# Side-chain swaps in a minibinder for an Asgard PadR protein

The target is a transcription regulator PadR N-terminal domain-containing protein from the Asgard group, and the binder is a 94-residue minibinder.

Target sequence: MERSPSFEDSWKIEIRRGILQYAVLAIVNRHEKGIHGYGIARELEERTDGLLQVKEGTLYPILHRLRKERLLNVYSEKSESGPSRKVYVLTGEGDRVFRQLTILVGDIFEKLEELKK

Starting design: SEEKEEKEKEIQEVLDFLDIVADDVNDRLYEEGVGTPALPKKLVEKYVKNFGEDIDEEKGEIALEFLKESGGKKFKDADDLLKKFEEFLKKKFN

Backbone model:
């Protein structure tokens, strides 16, 4: 018999959807030459101590959505012995959006601290 | 017609879904250093199950129908699967 998730666990799920798009943009921003999907997943896990680790069904739909929004460019990295894989870089619009979201996230947490006073 | 246009949108959504699966498979093959295994039918089924609540059940059934008609066939890689799935859709809807 599995326990129902706690409120905290449910809340983490809800807030993670909104945060993961930003986190992916932040990771891709660090890689001017690009980064593949597996590399993004690894950095999400390693750099957040597992807090933002993603399952198979979560990351690639996010990457697809960000491509459709024209925030990421994609090119194929050829391999002589195996399948190609996609490498992701920010577009100019992706860079602009990332900078705006960074300001917004900062403002949100600053104002949340005010509410605690 | 609006009905034909809506069906074309549904086909594109299934193609987008399988493109997502193909990306994950290619990354796994590259990172694991394995050769060109048969496309993991179980992986595609896992993605359909994981997206079942977020993807229209009809679109999931179309993907599973393709896998059933492919019965036991091996695909060279995810790109091969996507190409053959596109051919399947063209026959099914034209």
């Amino acid at each position: 018999m599995e326990r129902s998730p706690s409120f905290e666990d449910s809340w983490k799920i809800e807030i993670r959807r909104g945060i993961l798009q930003y986190a992916v943009l932040a990771i891709v921003n660090r890689h001017e030459k690009g980064i593949h999907g597996y590399g993004i997943a690894r950095e999400l896990e390693e750099r957040t101590d597992g807090l933002l680790q993603v399952k198979e069904g979560t990351l690639y739909p996010i990457l697809h959505r960000l491509r459709k929004e024209r925030l990421l460019n994609v090119y194929s990295e050829k391999s002589e012995s195996g399948p190609s894989r996609k490498v992701y870089v920010l577009t100019g619009e992706g860079d602009r959006v990332f900078r705006q979201l960074t300001i917004l996230v900062g403002d949100i947490f600053e104002k949340l601290e005010e509410l605690k006073k | 017609s609006e009905e034909k246009e809506e069906k074309e949108k549904e086909i594109q959504e299934v193609l987008d879904f399988l493109d997502i699966v193909a990306d994950d498979v290619n990354d796994r093959l590259y990172e694991e250093g394995v050769g060109t295994p048969a496309l993991p039918k179980k992986l595609v089924e896992k993605y359909v199950k994981n997206f079942g609540e977020d993807i229209d059940e009809e679109k999931g059934e179309i993907a599973l129908e393709f896998l059933k008609e492919s019965g036991g066939k091996k695909f060279k890689d995810a790109d091969d699967l996507l190409k053959k799935f596109e051919e399947f859709l063209k026959k099914k809807f034209n």

Every structure and change in binding described here comes from computational prediction, with nothing measured at the bench.

The starting design lays its first helix across the target. Binder Ile20 rests against target Tyr60, Pro61 and His64, while binder Asp19 and Asp23 form salt bridges, pairings of opposite charges, with target Lys86. Farther along, binder Asp27 hydrogen-bonds to target Tyr60 and the backbone of target Gly37 and Tyr38. The binder's second helix meets target Glu56 and Pro61.

## Trial 1

Asp23Lys and Phe51Val together are predicted to diminish binding sharply. Binder Asp23 pairs with target Lys86, so a lysine here probably turns attraction into repulsion. Valine also offers less surface than the phenylalanine that rests on target Pro61. The variant cannot be placed reliably, leaving both explanations tentative, and the starting design stays.

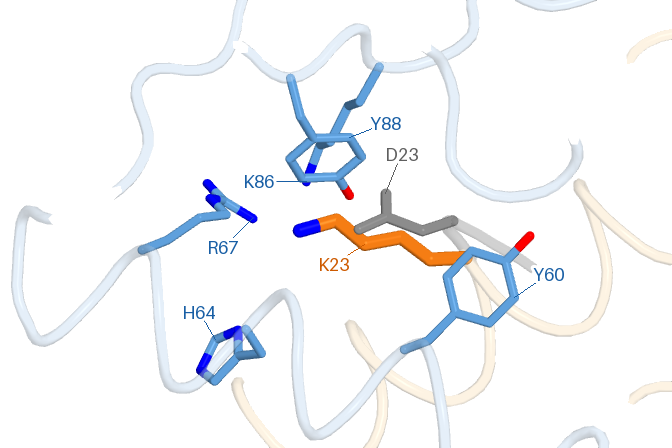
Asp23Lys is overlaid on the earlier pose near target Tyr60 and Lys86, with the old side chain gray, the new one orange and target residues blue. Each close-up shows one of several predicted models, with close polar atoms joined by dashes; the description keeps to bonds found in a majority of the models.

## Trial 2

With Asp19Glu and Asp54Glu, computed binding goes up substantially. Glutamate keeps aspartate's charge but is one carbon longer, which seems to let binder Glu19 bridge to target Arg67 as well as Lys86. Binder position 54, previously without a steady partner, now grazes target Lys55. The added salt bridge is the likelier cause, though neither swap is tested alone. Both carry forward into the best design so far.

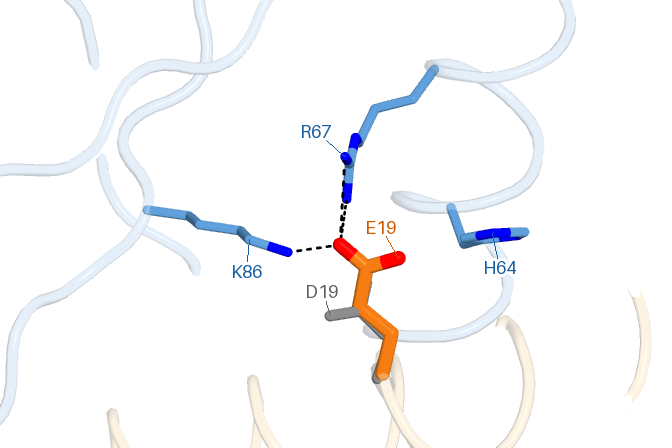
Asp19Glu is shown with target His64, Arg67 and Lys86.

## Trial 3

Asp23Gln, Gly35Phe and Pro37Trp bring a large predicted loss. Binder Gln23 still lies against target Tyr60 and Lys86, but its neutral amide cannot form a salt bridge, and binder Glu19 loses its own bridge to that lysine. In the binder's loop, Phe35 meets target Ser81, while Trp37 gives up proline's contact with target Gly82. Lost charge pairing plausibly contributes, and the swaps are dropped.

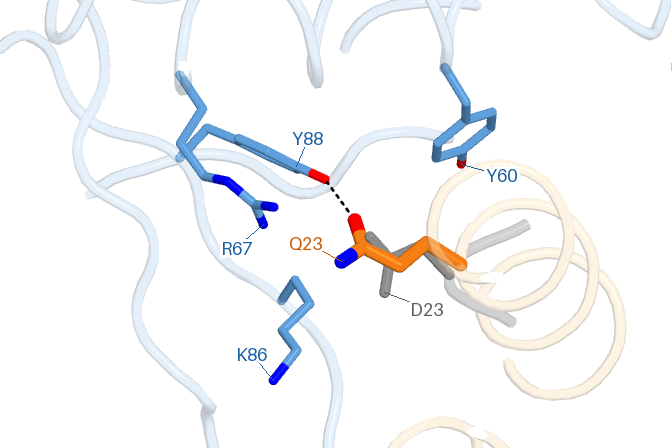
Asp23Gln appears beside target Tyr60, Arg67, Lys86 and Tyr88.

## Trial 4

The variant with Asp27Arg, Tyr30Ala and Glu31Asp scores far below the best design so far. Beforehand, binder Asp27 hydrogen-bonds to target Tyr60, binder Tyr30 leans on target Arg85, and binder Glu31 pairs with target Arg42 and Arg85. No dependable arrangement emerges afterward. Adding positive charge near these arginines, removing a ring and shortening an acid could each do harm.

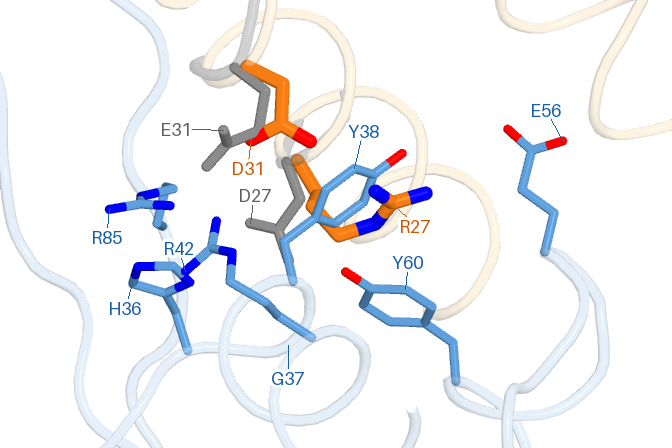
Asp27Arg and Glu31Asp are overlaid on the earlier pose near target Tyr38, Arg42, Tyr60 and Arg85.

## Trial 5

After Asp27Glu, Val34Leu and Pro37Ser, predicted affinity falls steeply. Binder Glu27 reaches target Arg85 and the backbone of target Tyr38, but lacks aspartate's hydrogen bond to target Tyr60. In the binder's loop, Leu34 loses valine's light contacts, and Ser37 only brushes target Pro83. Binder Asp16 also loses its bridge to target Lys68. Keeping the charge at position 27 may be insufficient, although the loop swaps could also be responsible.

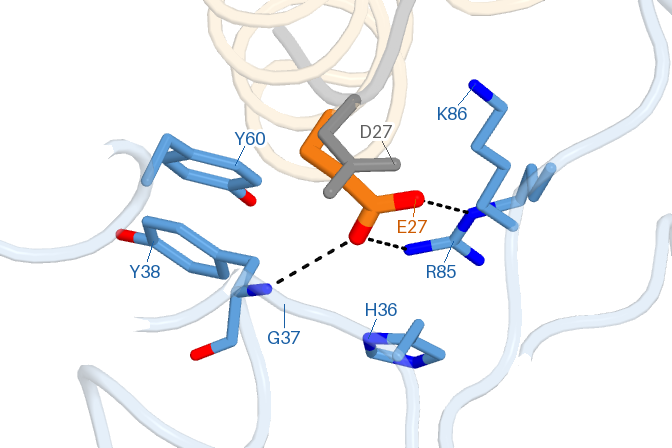
Asp27Glu is drawn with target Tyr38, Tyr60 and Arg85.

## Trial 6

Combining Ile20His, Asp27Phe and Val34Ser sends computed binding far down. The modelled complex is too uncertain to supply new contacts. Histidine is more polar than isoleucine and may fit poorly against target Tyr60, Pro61 and His64, while phenylalanine cannot reproduce aspartate's hydrogen bond to that tyrosine.

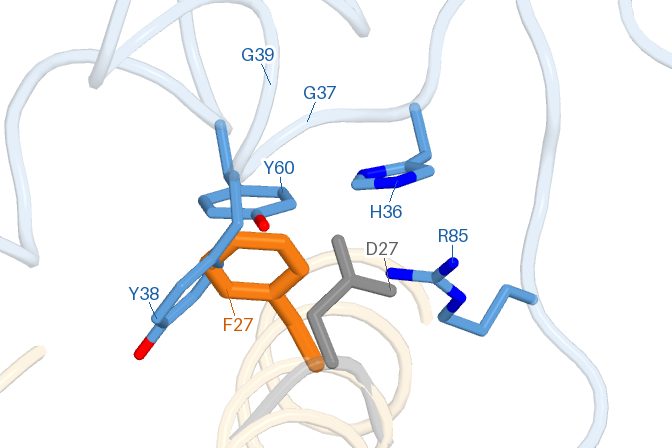
Asp27Phe is superimposed on the earlier pose among target Gly37, Tyr38, Tyr60 and Arg85.

## Trial 7

Asp16Ala and Phe51Glu are predicted to weaken binding greatly. Alanine removes the acid that pairs with target Lys68. On the binder's second helix, glutamate replaces a ring lying against target Gly57 and Pro61, potentially bringing negative charge near target Glu56. Either could be costly, but the variant has no trustworthy placement to check.

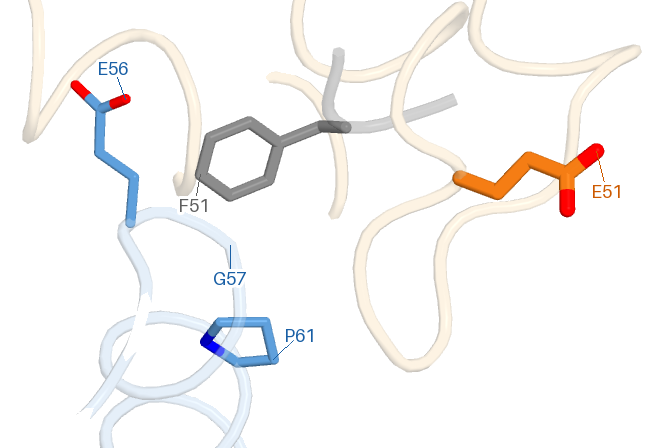
Phe51Glu is laid over the earlier pose beside target Glu56, Gly57 and Pro61.

## Trial 8

For Asp27Tyr with Gly35Leu, the result is a heavy predicted loss. Tyrosine can hydrogen-bond, but its bulky ring is unlikely to meet target Tyr60 as the short aspartate does. Leucine may also restrict the binder's loop where glycine skims target Ser81 and Gly82. How this variant would sit remains unresolved.

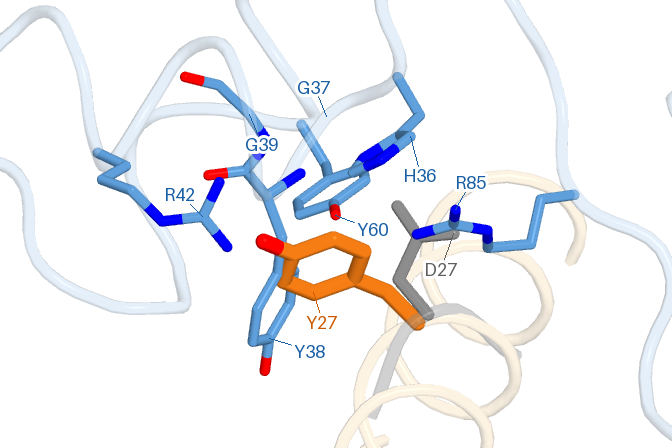
Asp27Tyr is overlaid on the earlier pose with target Tyr38, Arg42, Tyr60 and Arg85.

## Trial 9

Leu29Ile, Val34Leu and Glu54Tyr lower predicted affinity markedly. Binder Ile29 keeps leucine's contact with target Pro83, binder Leu34 loses touch with the target's loop, and binder Tyr54 grazes target Glu56 instead of Lys55. Binder Pro37 shifts from target Gly82 to Pro83. These small changes do not readily explain so large a drop.

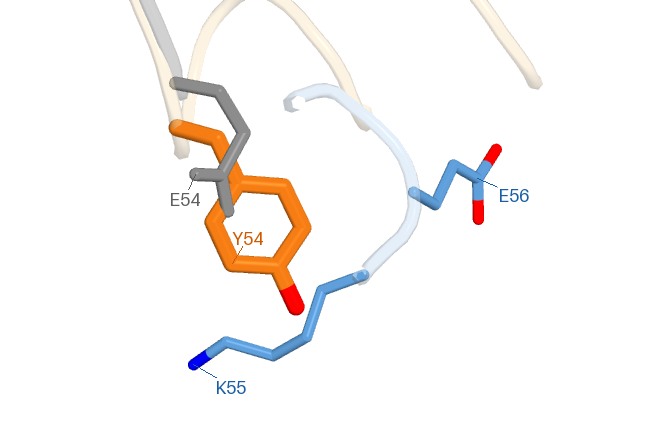
Glu54Tyr is shown next to target Lys55 and Glu56.

## Trial 10

Glu10Lys, Asp24Val and Gly35Lys are predicted to boost binding strongly. Binder Asp24 sits close to target Glu56, placing like charges together. Valine rests against that glutamate and keeps the contact with target Tyr60, probably relieving repulsion while adding nonpolar surface. Binder Lys35 lightly touches target Glu80 along with Ser81 and Gly82, and binder Lys10 has no steady partner.

Binder Tyr47 lets go of target Glu56, and binder Phe51 of target Pro61, so a predicted gain can accompany lost contacts. Asp24Val offers the clearest rationale, but its effect is not isolated. All three swaps join the best design so far.

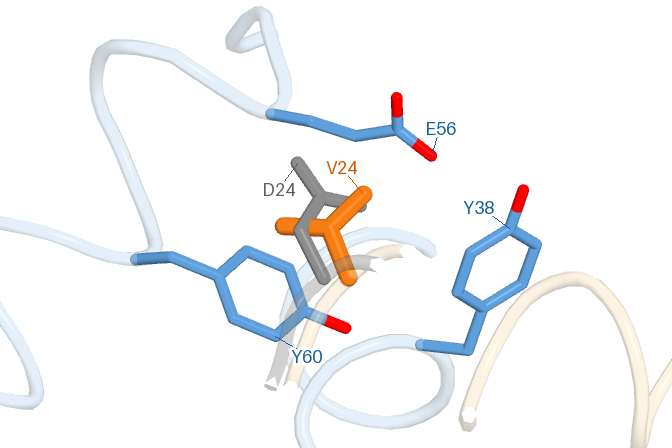
Asp24Val appears with target Tyr38, Glu56 and Tyr60.

## Trial 11

With Asp16Glu and Asp23Ala, computed binding goes down sharply. Binder Glu16 preserves the contacts with target His64 and Lys68. Binder Ala23 still touches target Tyr60 and Lys86, but neither it nor binder Glu19 now forms a salt bridge to the lysine. As in trial 3, the missing charge is a likely cause.

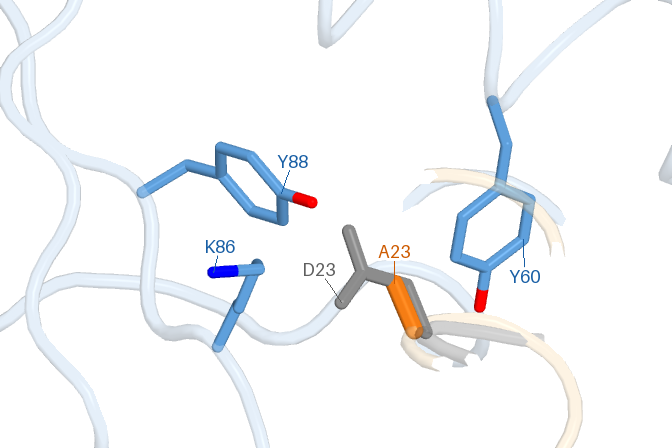
Asp23Ala is drawn beside target Tyr60, Lys86 and Tyr88.

## Trial 12

A design carrying Asp23Val, Glu31Tyr and Glu54His scores far below the best design so far. Valine maintains the packing at binder position 23, yet target Lys86 again loses its bridges to that position and binder Glu19. Binder Tyr31 stays against target Tyr38, and binder His54 has no steady contact. New hydrogen bonds elsewhere, including binder Tyr30 to target Arg85, apparently fail to compensate.

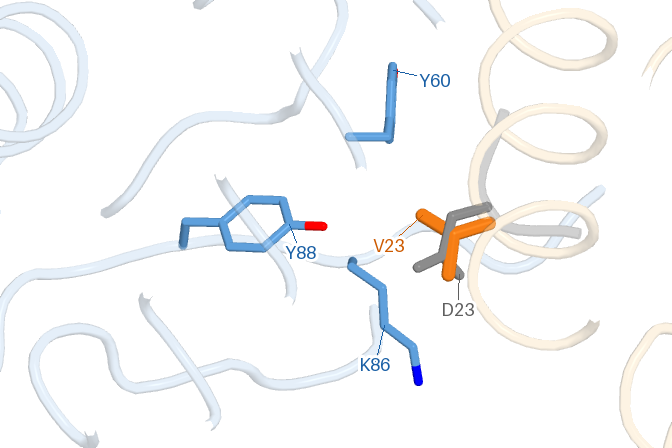
Asp23Val is shown among target Tyr60, Lys86 and Tyr88.

## Trial 13

Ile20Ser, Tyr30Met and Asp79Lys produce a large predicted loss. The small, polar serine retains only target Tyr60 from isoleucine's patch, leaving target Pro61 and His64. Binder Met30 keeps target Arg85 but loses Pro83. On the binder's fourth helix, reversing the charge at position 79 removes a bridge to target Lys78. Each swap sacrifices a contact, so the cost may be shared.

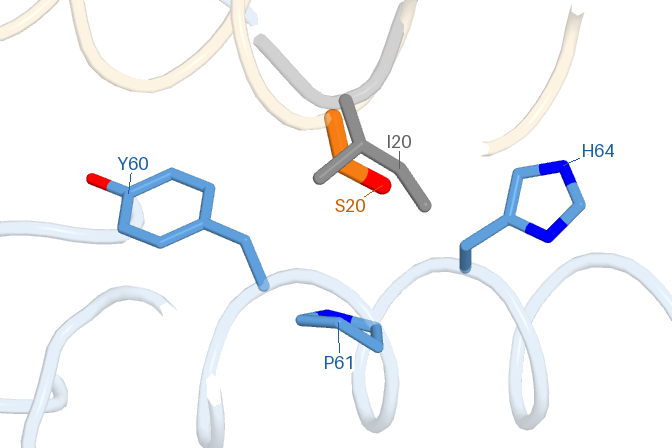
Ile20Ser appears with target Tyr60, Pro61 and His64.

## Trial 14

When Asp27Leu accompanies Asp79Tyr, predicted affinity falls a long way. Leucine resembles aspartate in shape but is nonpolar: it stays against target Tyr38 and loses both packing and hydrogen bonding with target Tyr60. Binder Tyr79 cannot keep the bridge to target Lys78, and binder Asn26 loses its bond to the backbone of target Ser84. The missing polar links probably matter.

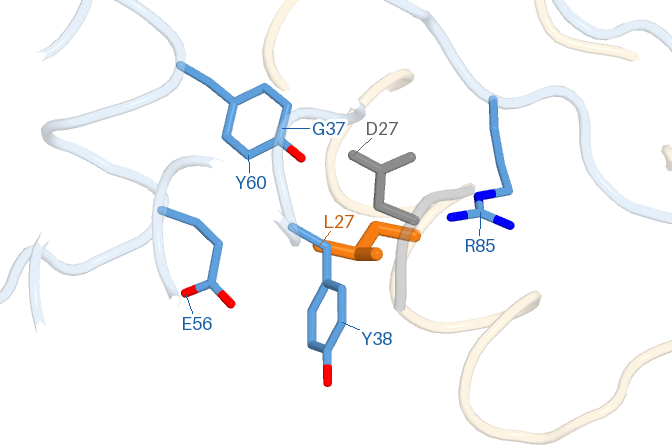
Asp27Leu is drawn near target Tyr38, Tyr60 and Arg85.

## Trial 15

Asp27Val and Thr36Met are predicted to diminish binding severely. Like leucine, valine touches target Tyr38 but not Tyr60, and binder Asn26 again loses its bond to the target backbone. Binder position 36 only skims the target's loop before and after. With binder Asp79 intact this time, suspicion falls more firmly on position 27.

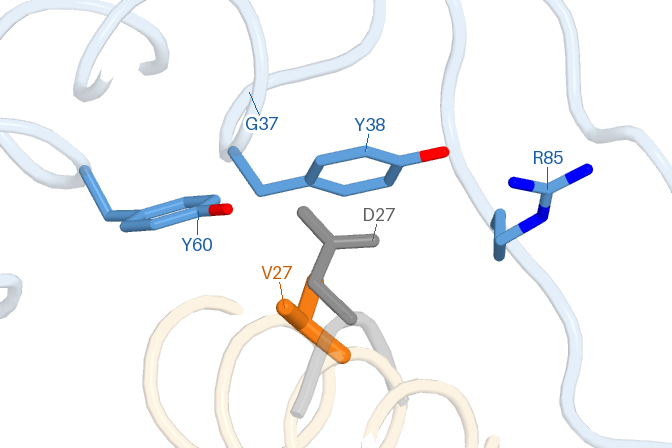
Asp27Val is shown with target Gly37, Tyr38, Tyr60 and Arg85.

## Trial 16

Pairing Asp23Val with Leu29Val drives computed binding far down. Both valines keep their predecessors' packing partners, target Tyr60 and Lys86 for the first and target Pro83 for the second. However, the bridges from binder positions 19 and 23 to target Lys86 vanish, and binder Asn26 no longer nestles against target Pro83 and Ser84. Packing seems a poor substitute for charge here.

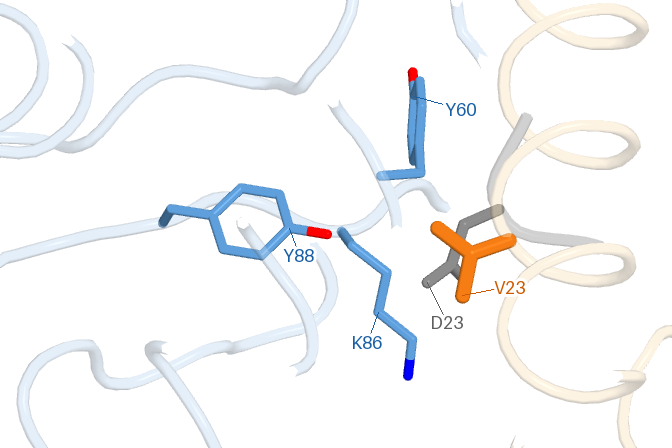
Asp23Val sits beside target Tyr60, Lys86 and Tyr88.

## Trial 17

With Tyr30Leu and Thr36Val, the design scores below the best design so far, though less drastically than the preceding variant. Leucine retains tyrosine's contacts with target Pro83 and Arg85, and binder Val36 still brushes the target's loop. Binder Lys35 gains backbone hydrogen bonds to that loop, but binder Pro37 leaves target Gly82 and binder Asp79 loses target Lys78. The preserved packing may limit the damage.

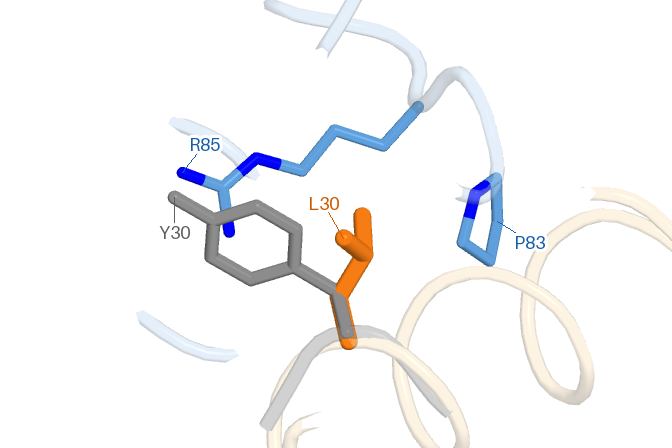
Tyr30Leu appears next to target Pro83 and Arg85.

## Trial 18

Val34Glu and Lys35Ile give a steep predicted loss. The original binder residues make only glancing contact around target Ser81 and Gly82, and the variant cannot be positioned with confidence, so contacts explain little. One possibility is that adding an acid and removing a lysine makes the binder's loop too negative near target Glu80.

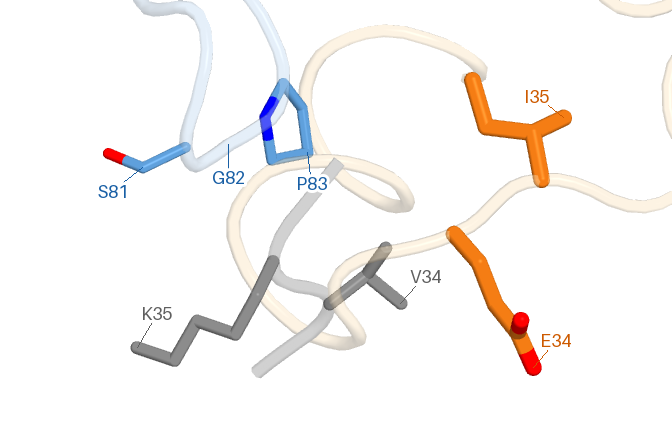
Val34Glu and Lys35Ile are overlaid on the earlier pose by target Ser81, Gly82 and Pro83.

## Trial 19

After Asp27Trp, Arg28Val and Ile55Tyr, predicted affinity falls greatly. Tryptophan spreads across target Tyr38, Ala41, Glu56, Leu59 and Tyr60 but lacks aspartate's hydrogen bond. Binder Val28 forfeits arginine's bridge to target Glu56. Binder Tyr55 keeps target Pro61 and adds a bond to the backbone of target Gly57. Broader contact apparently does not repay the polar interactions given up.

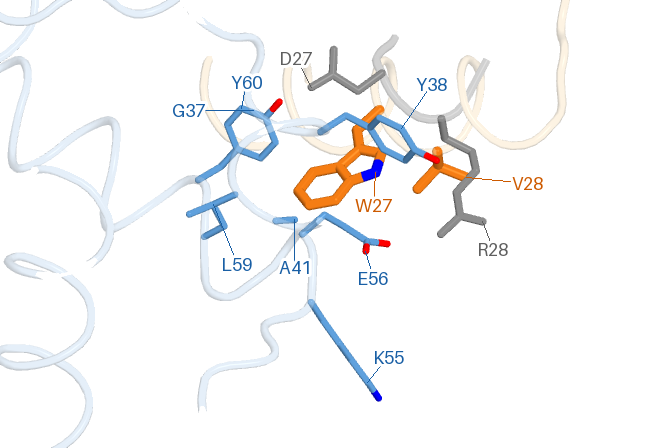
Asp27Trp and Arg28Val are drawn with target Tyr38, Ala41, Glu56, Leu59 and Tyr60.

## The best design overall

The trial 10 design ranks highest, with predicted binding far above the start. It carries Glu10Lys, Asp19Glu, Asp24Val, Gly35Lys and Asp54Glu, and its interface is modelled with confidence.

Final sequence: SEEKEEKEKKIQEVLDFLEIVADVVNDRLYEEGVKTPALPKKLVEKYVKNFGEEIDEEKGEIALEFLKESGGKKFKDADDLLKKFEEFLKKKFN

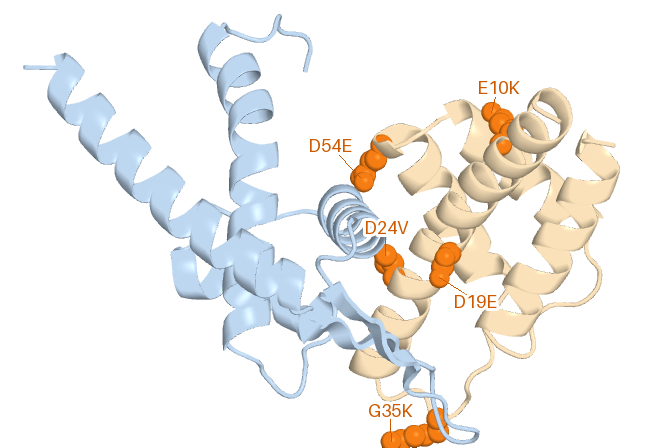
The whole final complex shows the target in pale blue and the binder in pale orange, with side chains that differ from the start as orange spheres.

## What this target wants from a binder

The predictions favor a first helix that combines well-placed acids with compact nonpolar residues. Because swaps always come in groups, each position's role is an inference. The most consistent evidence supports binder Asp23, paired with target Lys86, and binder Asp27, hydrogen-bonded to target Tyr60. Every variant replacing either has much weaker computed binding, even the one with glutamate at 27. At binder position 19, by contrast, the longer glutamate is favored and reaches both target Arg67 and Lys86.

Between these acids, the predictions favor binder Ile20 against target Tyr60, Pro61 and His64, and an uncharged binder Val24 beside target Glu56. Binder Asn26 supplies hydrogen bonding to target Ser84, and binder Tyr30 a broad ring against target Pro83 and Arg85. Binder Asp16, Arg28 and Asp79 complement target Lys68, Glu56 and Lys78, respectively.

The same predictions argue against neutralizing or reversing the binder's acids at 23 and 27, putting polar residues at 20, or placing an acid near target Glu56. They also counsel care in the binder's loop at 34 to 37, where lightly touching residues can still matter.